The target is bacterial aspartate 1-decarboxylase: MLTSKIHRATVTQADLHYVGSVTIDEDLLDAAGLLPGEQVHIVDIDNGARLVTYTIPGPRGSGIIGINGAAARLVHVGDLVIIIGYGQMEDAEARSFRPRIVHVDRGNRVTGLGHDPAEAPDPVVPGAEDLLRGDERHVPA

The starting design is a 79-residue minibinder: SNSYYSRADRLIMLIEWLREKYAGKPKEIFLRKVRKLFKLIQFMTEEERKELRERIKKEQGDDVLKAYDEYMKEWEASR

Computed backbone of the complex, before any changes:
């Protein structure tokens, strides 16, 4: 079953010299319901590359999406990616399960949460949301 | 929780994360990774780019500031 998706996140780092993994801002992991060490599939929208790896937590609020290891040859800083979590569950549970779909801006800040993997992201323009959400600047976590 | 930081703040956090990750390695490796991060300035406002420069100047040392200014000159000339 599809369990989680971080949709159209921006790659912030790619490093060939480390063990294969993806470093993800822990705020994004929490929003997606992904645990550290969980297997994810990553699709690079800009070039069509597909890879399978596991998550490592990155600094909260940093927006980090860091591709580590040999996969970093396929992915470049600034690319848009989809990060996809899968899980197993009993058939009865699966029939009522709703995946967590995380929408982000170009800074990898959460802009919306959904449960329908087929839905388009909210029509919010990257950067303009920061201006429209000025009230959120007064309540840091 | 969903922490709020400007794009400039986040890029500073990424520079500091890279500095820690590449501590003890040749400085050129760190600077090469930082230069790749500067690709993300295209998603910032002009105000955020100005904020970023001031923070780099104050907090990140002359080598990172020089790299940023060189990148900005090239980027401005290309747009």
């Amino acid at each position: 079953m599809l369990t989680s998706k971080i949709h159209r996140a921006t790659v912030t780092q790619a490093d060939l010299h480390y063990v294969g993994s993806v470093t993800i801002d822990e705020d994004l992991l929490d929003a997606a319901g992904l645990l550290p060490g969980e297997q994810v599939h990553i699709v690079d929208i800009d070039n069509g590359a597909r890879l399978v790896t596991y998550t490592i937590p990155g600094p909260r609020g940093s927006g980090i999406i860091g591709i580590n290891g040999a996969a970093a040859r396929l992915v470049h800083v600034g690319d848009l990616v989809i990060i996809i979590g899968y899980g197993q569950m009993e058939d009865a549970e699966a029939r009522s399960f709703r995946p967590r779909i995380v929408h982000v801006d170009r800074g990898n800040r959460v802009t919306g949460l959904g449960h329908d993997p087929a839905e388009a992201p909210d029509p919010v323009v990257p950067g303009a949301e920061d201006l429209l959400r000025g009230d959120e600047r007064h309540v840091p976590a | 929780s969903n922490s709020y930081y400007s794009r400039a703040d986040r890029l500073i956090m990424l520079i500091e994360w890279l500095r820690e990750k590449y501590a003890g390695k040749p400085k050129e490796i760190f600077l090469r990774k930082v230069r790749k991060l500067f690709k993300l300035i295209q998603f910032m406002t002009e105000e955020e780019r100005k904020e970023l420069r001031e923070r780099i100047k104050k907090e990140q040392g002359d080598d990172v500031l020089k790299a940023y200014d060189e990148y900005m000159k090239e980027w401005e000339a290309s747009r």

The site spans several strands and loops of the target. The binder's N-terminal loop lies by target R109. Its first helix runs past target G61, S62 and I64 toward D15 and Y18, and its second covers target T12, V77 and R106. All structures and binding changes here are computed predictions, not measurements. Each variant is built on, and compared with, the best design so far, called the template.

The R10→Y/F43→W variant is predicted to engage the target far less strongly than the starting design. Binder R10, in the first helix, had rested against target G61, S62 and R109, and binder F43, in the second, against target T10 and R106. The bulkier rings may not fit, but the variant has no reliable pose to inspect.

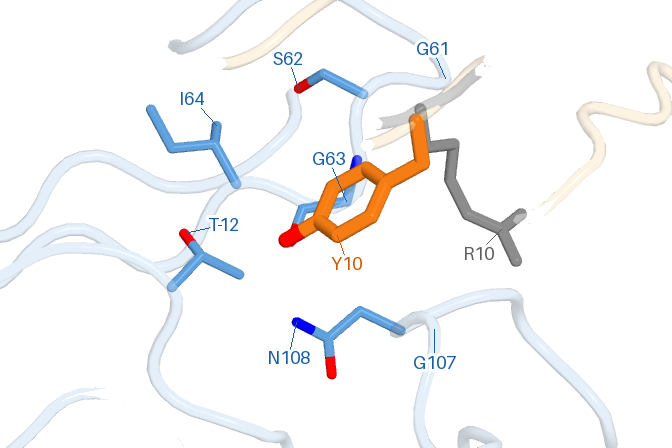
R10→Y overlaid on the template's pose near target G61, S62 and G107, with the old side chain gray, the new one orange and target residues blue. In every panel, a dashed line is a polar contact in that particular model; a bond that most other predictions lack is treated as absent in the text.

Y5→F/M13→F is expected to lower affinity sharply. In the template, the binder's loop residue Y5 and first-helix M13 both touch target G61. One swap removes a hydroxyl and the other replaces a flexible chain with a ring, but without a dependable pose neither can be singled out.

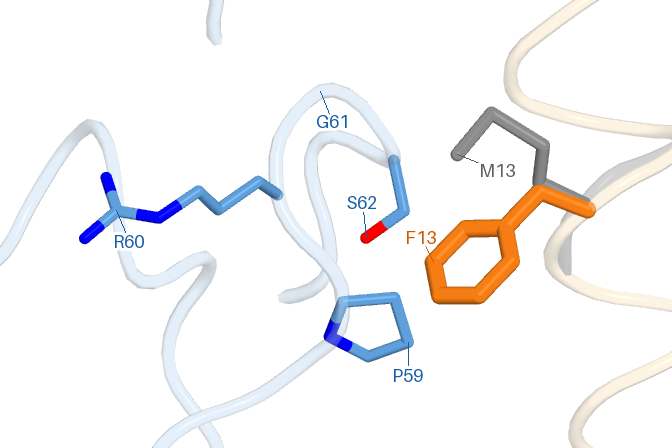
M13→F overlaid on the template's pose, beside target P59 through S62.

The model suggests that Y5→W/R10→Q leaves affinity about where it was. Binder W5 keeps the tyrosine's contacts, while Q10 hydrogen-bonds to the backbone of target G61 and G107 and removes a positive charge beside target R109. The pose shifts, these apparent gains bring no net benefit, and the template stays.

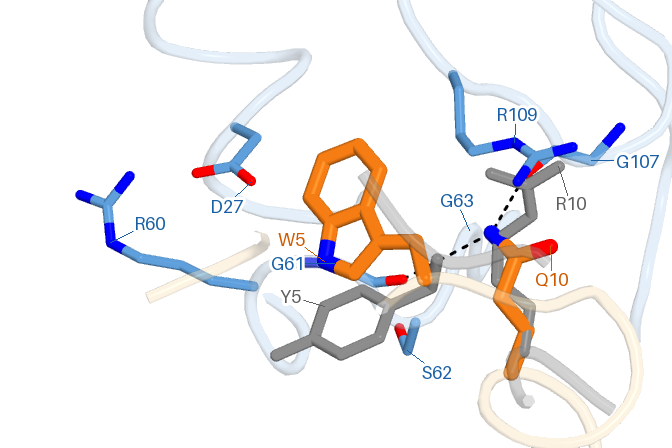
Y5→W and R10→Q among target G61, G107 and R109.

The K21→I/K25→N variant binds far more weakly in the model, which cannot place it with confidence. Binder K21, in the first helix, had formed a salt bridge with target D15 and leaned on target Y18. The binder's loop residue K25 had no lasting contact, so losing K21 is the likelier cause.

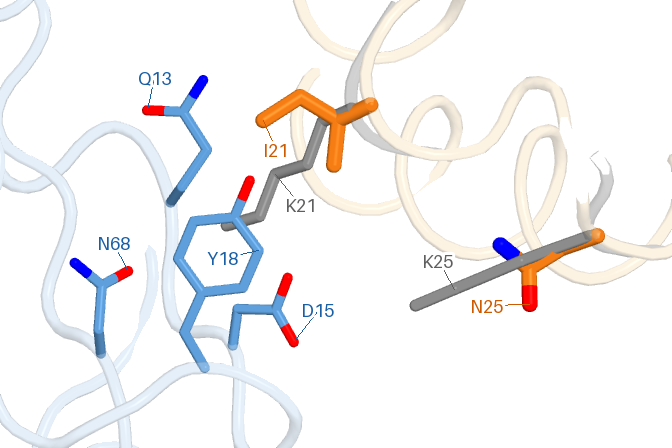
K21→I and K25→N, with target Q13, D15, Y18 and N68.

R7→N/K36→D is expected to raise affinity. In the first helix, binder R7 only grazed target D105 and G107, whereas N7 hydrogen-bonds to target R109. Position 36, in the second helix, just brushes target V77 before and after. The new bond and reduced positive charge may outweigh binder R10's lost contact with target G61. Both swaps enter the template.

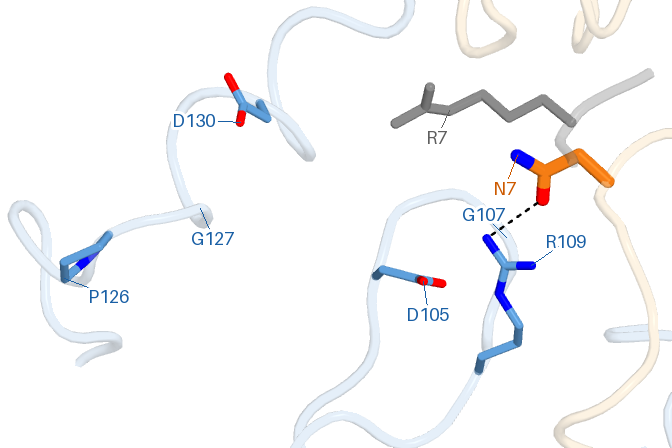
R7→N beside target D105, G107 and R109.

The model suggests that R10→H/R79→H leaves affinity far lower, with no trustworthy pose. Binder R10 had been hydrogen-bonding to the backbone of target G107, while the binder's terminal R79 had no stable contact. Histidine may be too short and rigid to supply that bond.

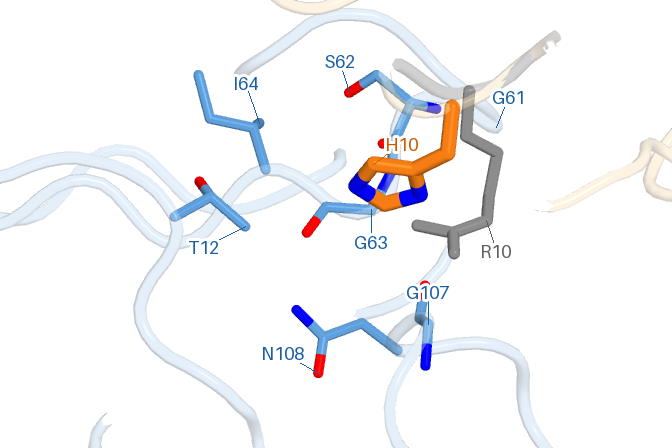
R10→H overlaid on the template's pose near target S62 and G107.

The Y5→F/K39→Y variant is predicted to bind much less strongly, and its placement is uncertain. Binder Y5 had touched target G61, and K39, in the second helix, had rested on target V77. A second setback involving F5 hints that this position prefers some polarity, though both came with another swap.

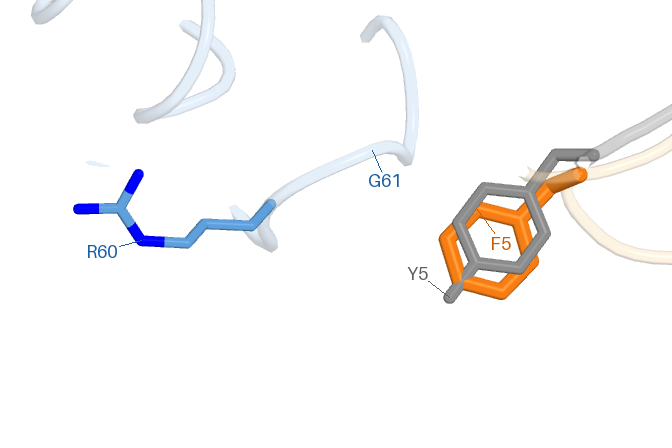
Y5→F beside target R60 and G61.

Y5→N/W17→Y is expected to increase affinity. Binder N5 trades ring packing for a hydrogen bond to the backbone of target G61 and keeps its own backbone bond to target R109. In the first helix, Y17 covers target Q13, P59 and I64 as tryptophan did. Binder R10 also gains a salt bridge with target D25 and a bond to the G61 backbone, perhaps because a smaller residue 5 leaves it room. Both swaps are carried forward.

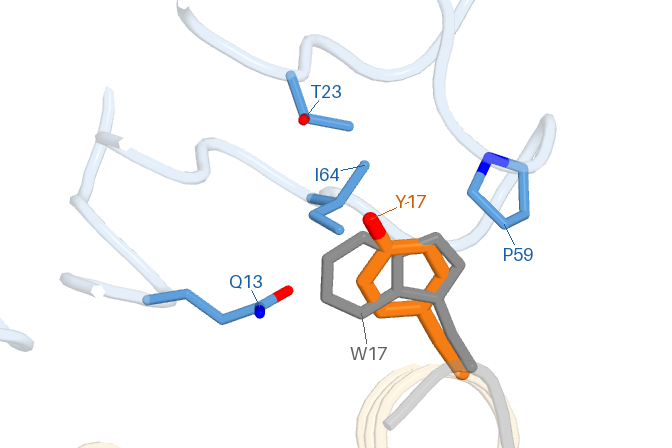
W17→Y against target Q13, T23, P59 and I64.

The model suggests that F43→L leaves affinity lower than before. The binder's phenylalanine spanned target T10, G78 and R106, but leucine reaches only R106. A new bond from its backbone to that arginine apparently cannot make up for the ring's broader coverage.

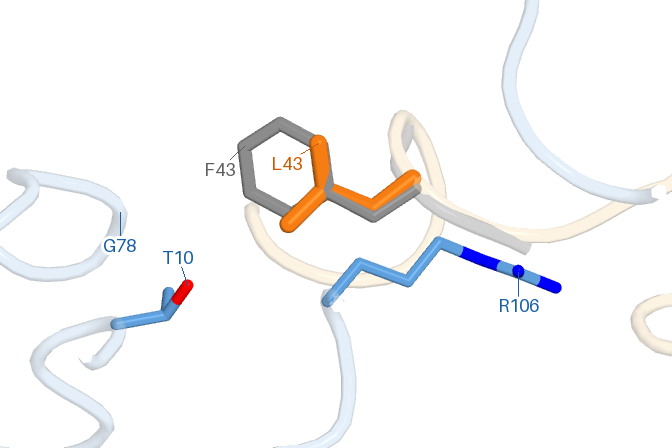
F43→L with target T10, G78 and R106.

The N7→Q/F43→Y variant engages the target far less strongly in the prediction. Binder Q7, one methylene longer, loses the hydrogen bond to target R109. Binder Y43 bonds to target R106 and the G78 backbone but leaves T10. Binder N5 and R10 also lose their bonds to target G61, and R10 its salt bridge, so the new bonds seem a poor trade.

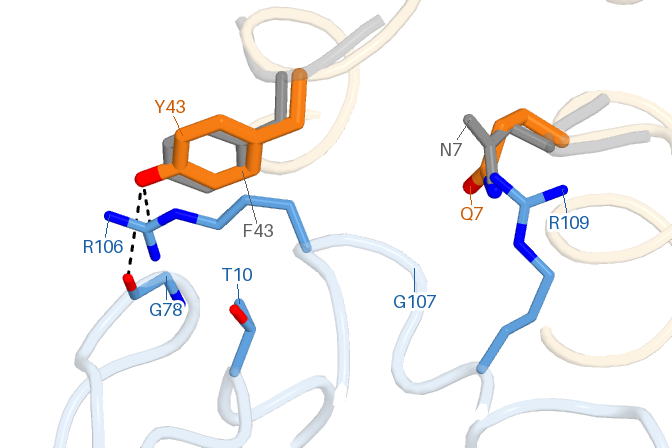
N7→Q and F43→Y with target T10, G78, R106 and R109.

Y4→E is expected to leave affinity essentially intact. The binder's loop tyrosine lay against target R109, and glutamate finds no lasting partner despite its complementary charge. That packing appears dispensable, but with nothing gained the template keeps Y4.

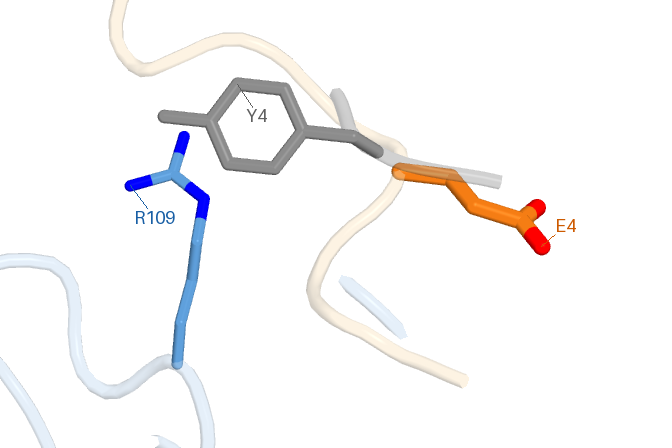
Y4→E near target R109.

The model suggests that M13→Q/Y22→L leaves affinity roughly unchanged. The binder's new glutamine hydrogen-bonds to the backbone of target G61. Farther along the first helix, L22 gives up the tyrosine's bond to target D15 and most of its contact with target Y18, and binder L18 slips off target Q13. Gain and loss may cancel, and neither swap is kept.

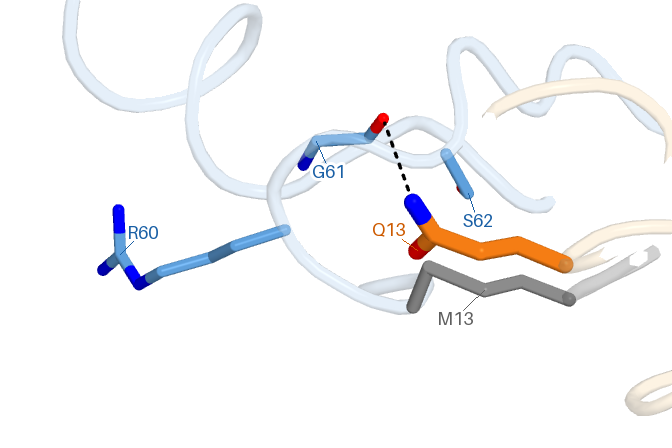
M13→Q beside target R60, G61 and S62.

The L18→I/L37→Y variant is predicted to hold the target far less strongly. In the second helix, Y37 reaches target T12 and hydrogen-bonds to target Q13, where leucine made little contact. But binder I18 now only skims Q13, and binder K21 loses a backbone bond to target Y18. The added bulk or the branched isoleucine may disturb how the helices sit.

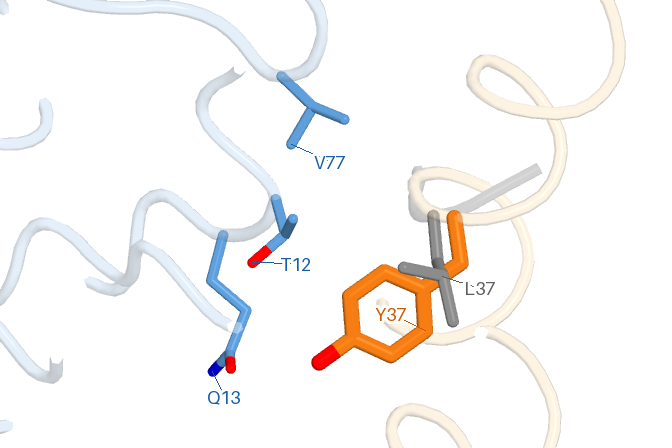
L37→Y with target T12, Q13 and V77.

R10→S/F43→L is expected to cut affinity steeply, leaving no credible pose. Serine is probably too short to replace binder R10's links to target D25, G61 and G107. F43→L alone was a milder setback on this template, which suggests that losing the arginine adds substantial harm.

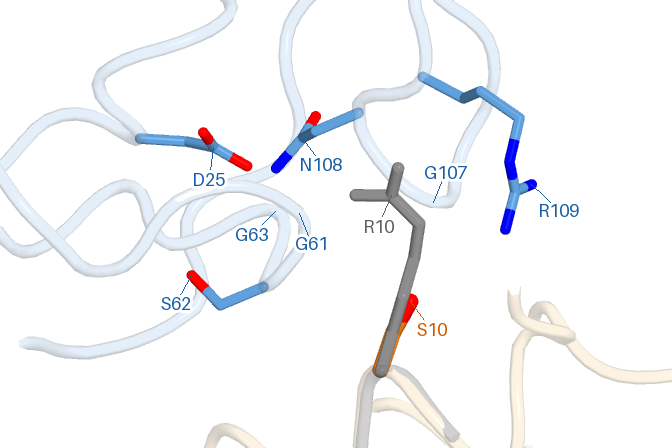
R10→S overlaid on the template's pose near target D25, G61 and G107.

The model suggests that M13→F/L18→D reduces affinity. Binder F13 touches target P59 instead of G61, and binder D18 loses most of leucine's contact with target Q13. Binder N5's bond to target G61 and R10's salt bridge also disappear, so the cost may extend beyond the swapped positions.

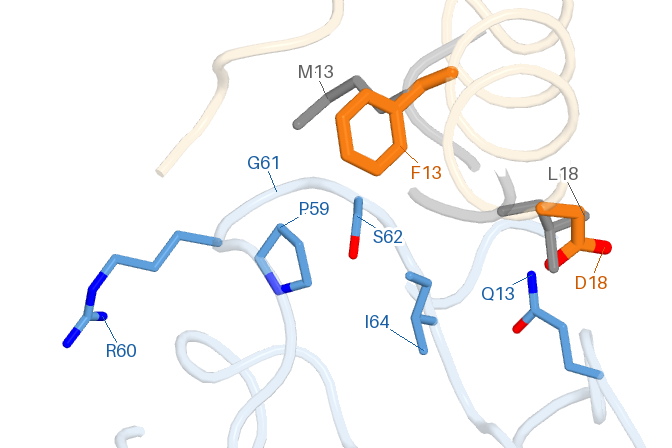
M13→F and L18→D with target Q13, P59, G61 and S62.

The K33→N variant is predicted to engage the target more strongly than the template does. This second-helix lysine had a salt bridge with target D15 and a bond to the backbone of target A14. Asparagine instead bonds to target Q13, as binder K21 and Y22 now also do, and binder S6 gains a backbone bond to target R109. This network seems to outweigh the lost contacts, including binder Y22's packing on target Y18. The swap joins the template.

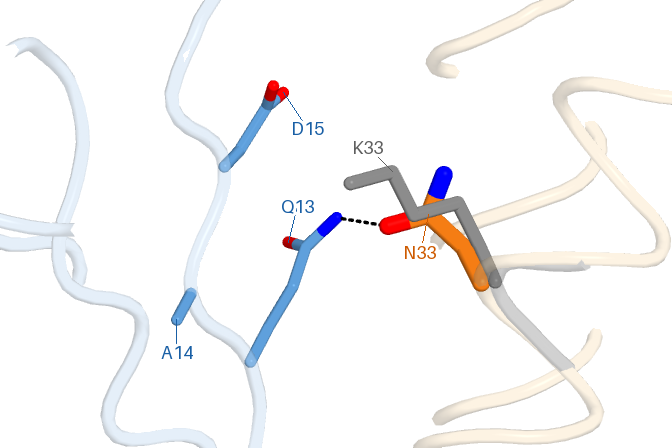
K33→N beside target Q13, A14 and D15.

R10→K/K21→A is expected to weaken binding greatly, and no convincing pose emerges. Lysine keeps binder R10's charge but lacks the branched head suited to bonding with target D25, G61 and G107 together. Alanine cannot make binder K21's polar contacts with target Q13, D15 and N68. Either loss could be responsible.

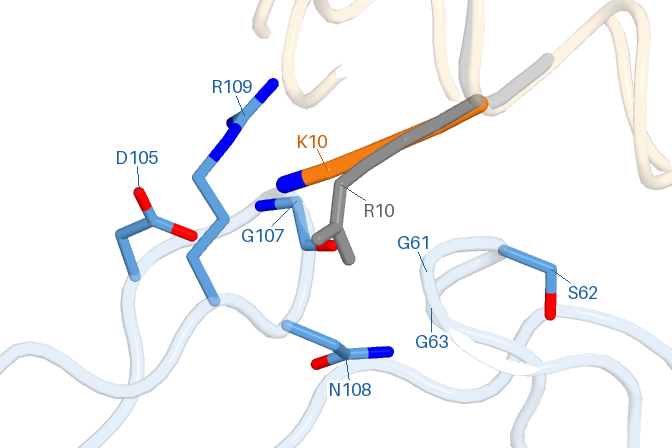
R10→K overlaid on the template's pose near target G61, G107 and R109.

The model suggests that N2→Y/D36→Y leaves affinity lower. In the binder's loop, Y2 gains contact with target V110, while Y36, like the aspartate, hardly reaches target V77. Binder S6 and N33 lose their hydrogen bonds to target R109 and Q13, which may cost more than the packing returns.

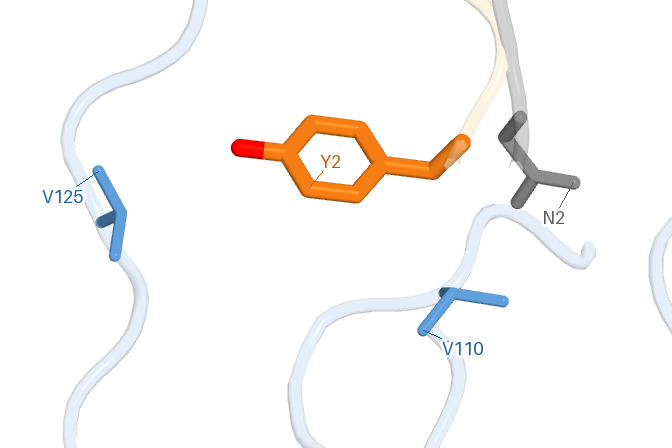
N2→Y near target V110 and V125, with the template overlaid on the new pose.

The best design overall carries Y5→N/R7→N/W17→Y/K33→N/K36→D. It has a confidently modelled interface and is predicted to bind far better than the start: SNSYNSNADRLIMLIEYLREKYAGKPKEIFLRNVRDLFKLIQFMTEEERKELRERIKKEQGDDVLKAYDEYMKEWEASR

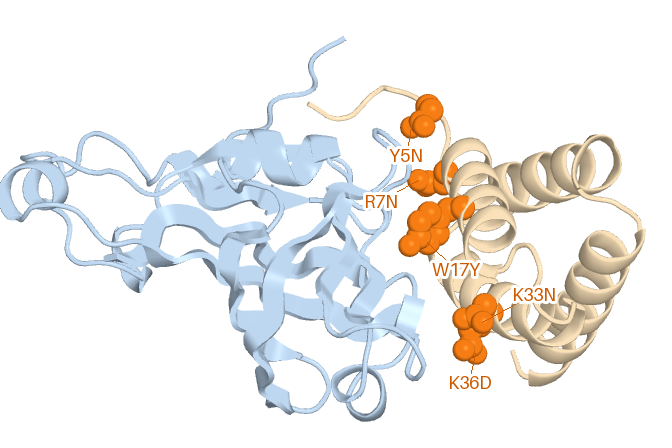
The final complex, with the target pale blue, the binder pale orange and side chains that differ from the start as orange spheres.

The predictions favor a binder that offers this target well-placed hydrogen bonds around modest hydrophobic packing. At one end, that means compact asparagines at binder positions 5 and 7, facing target G61 and R109, though each arrived with a partner swap. Position 10 suits a long hydrogen-bond donor: arginine reaches target D25 and the backbone of two loops, and glutamine was the only replacement to appear in a variant that held level.

At the other end, the predictions favor binder K21, Y22 and N33 gathered around target Q13, with the lysine also pairing with target D15. In between, binder L14, Y17 and L40 cover target T12, P59, I64 and V77, and phenylalanine at binder position 43 lies against target R106.

They argue against replacing binder F43 and, on the evidence of paired swaps, against rings or very short side chains at 10, phenylalanine at 5 or 13, and giving up L18 or K21. A new contact is also best avoided when it merely displaces the hydrogen bonds already holding the interface together.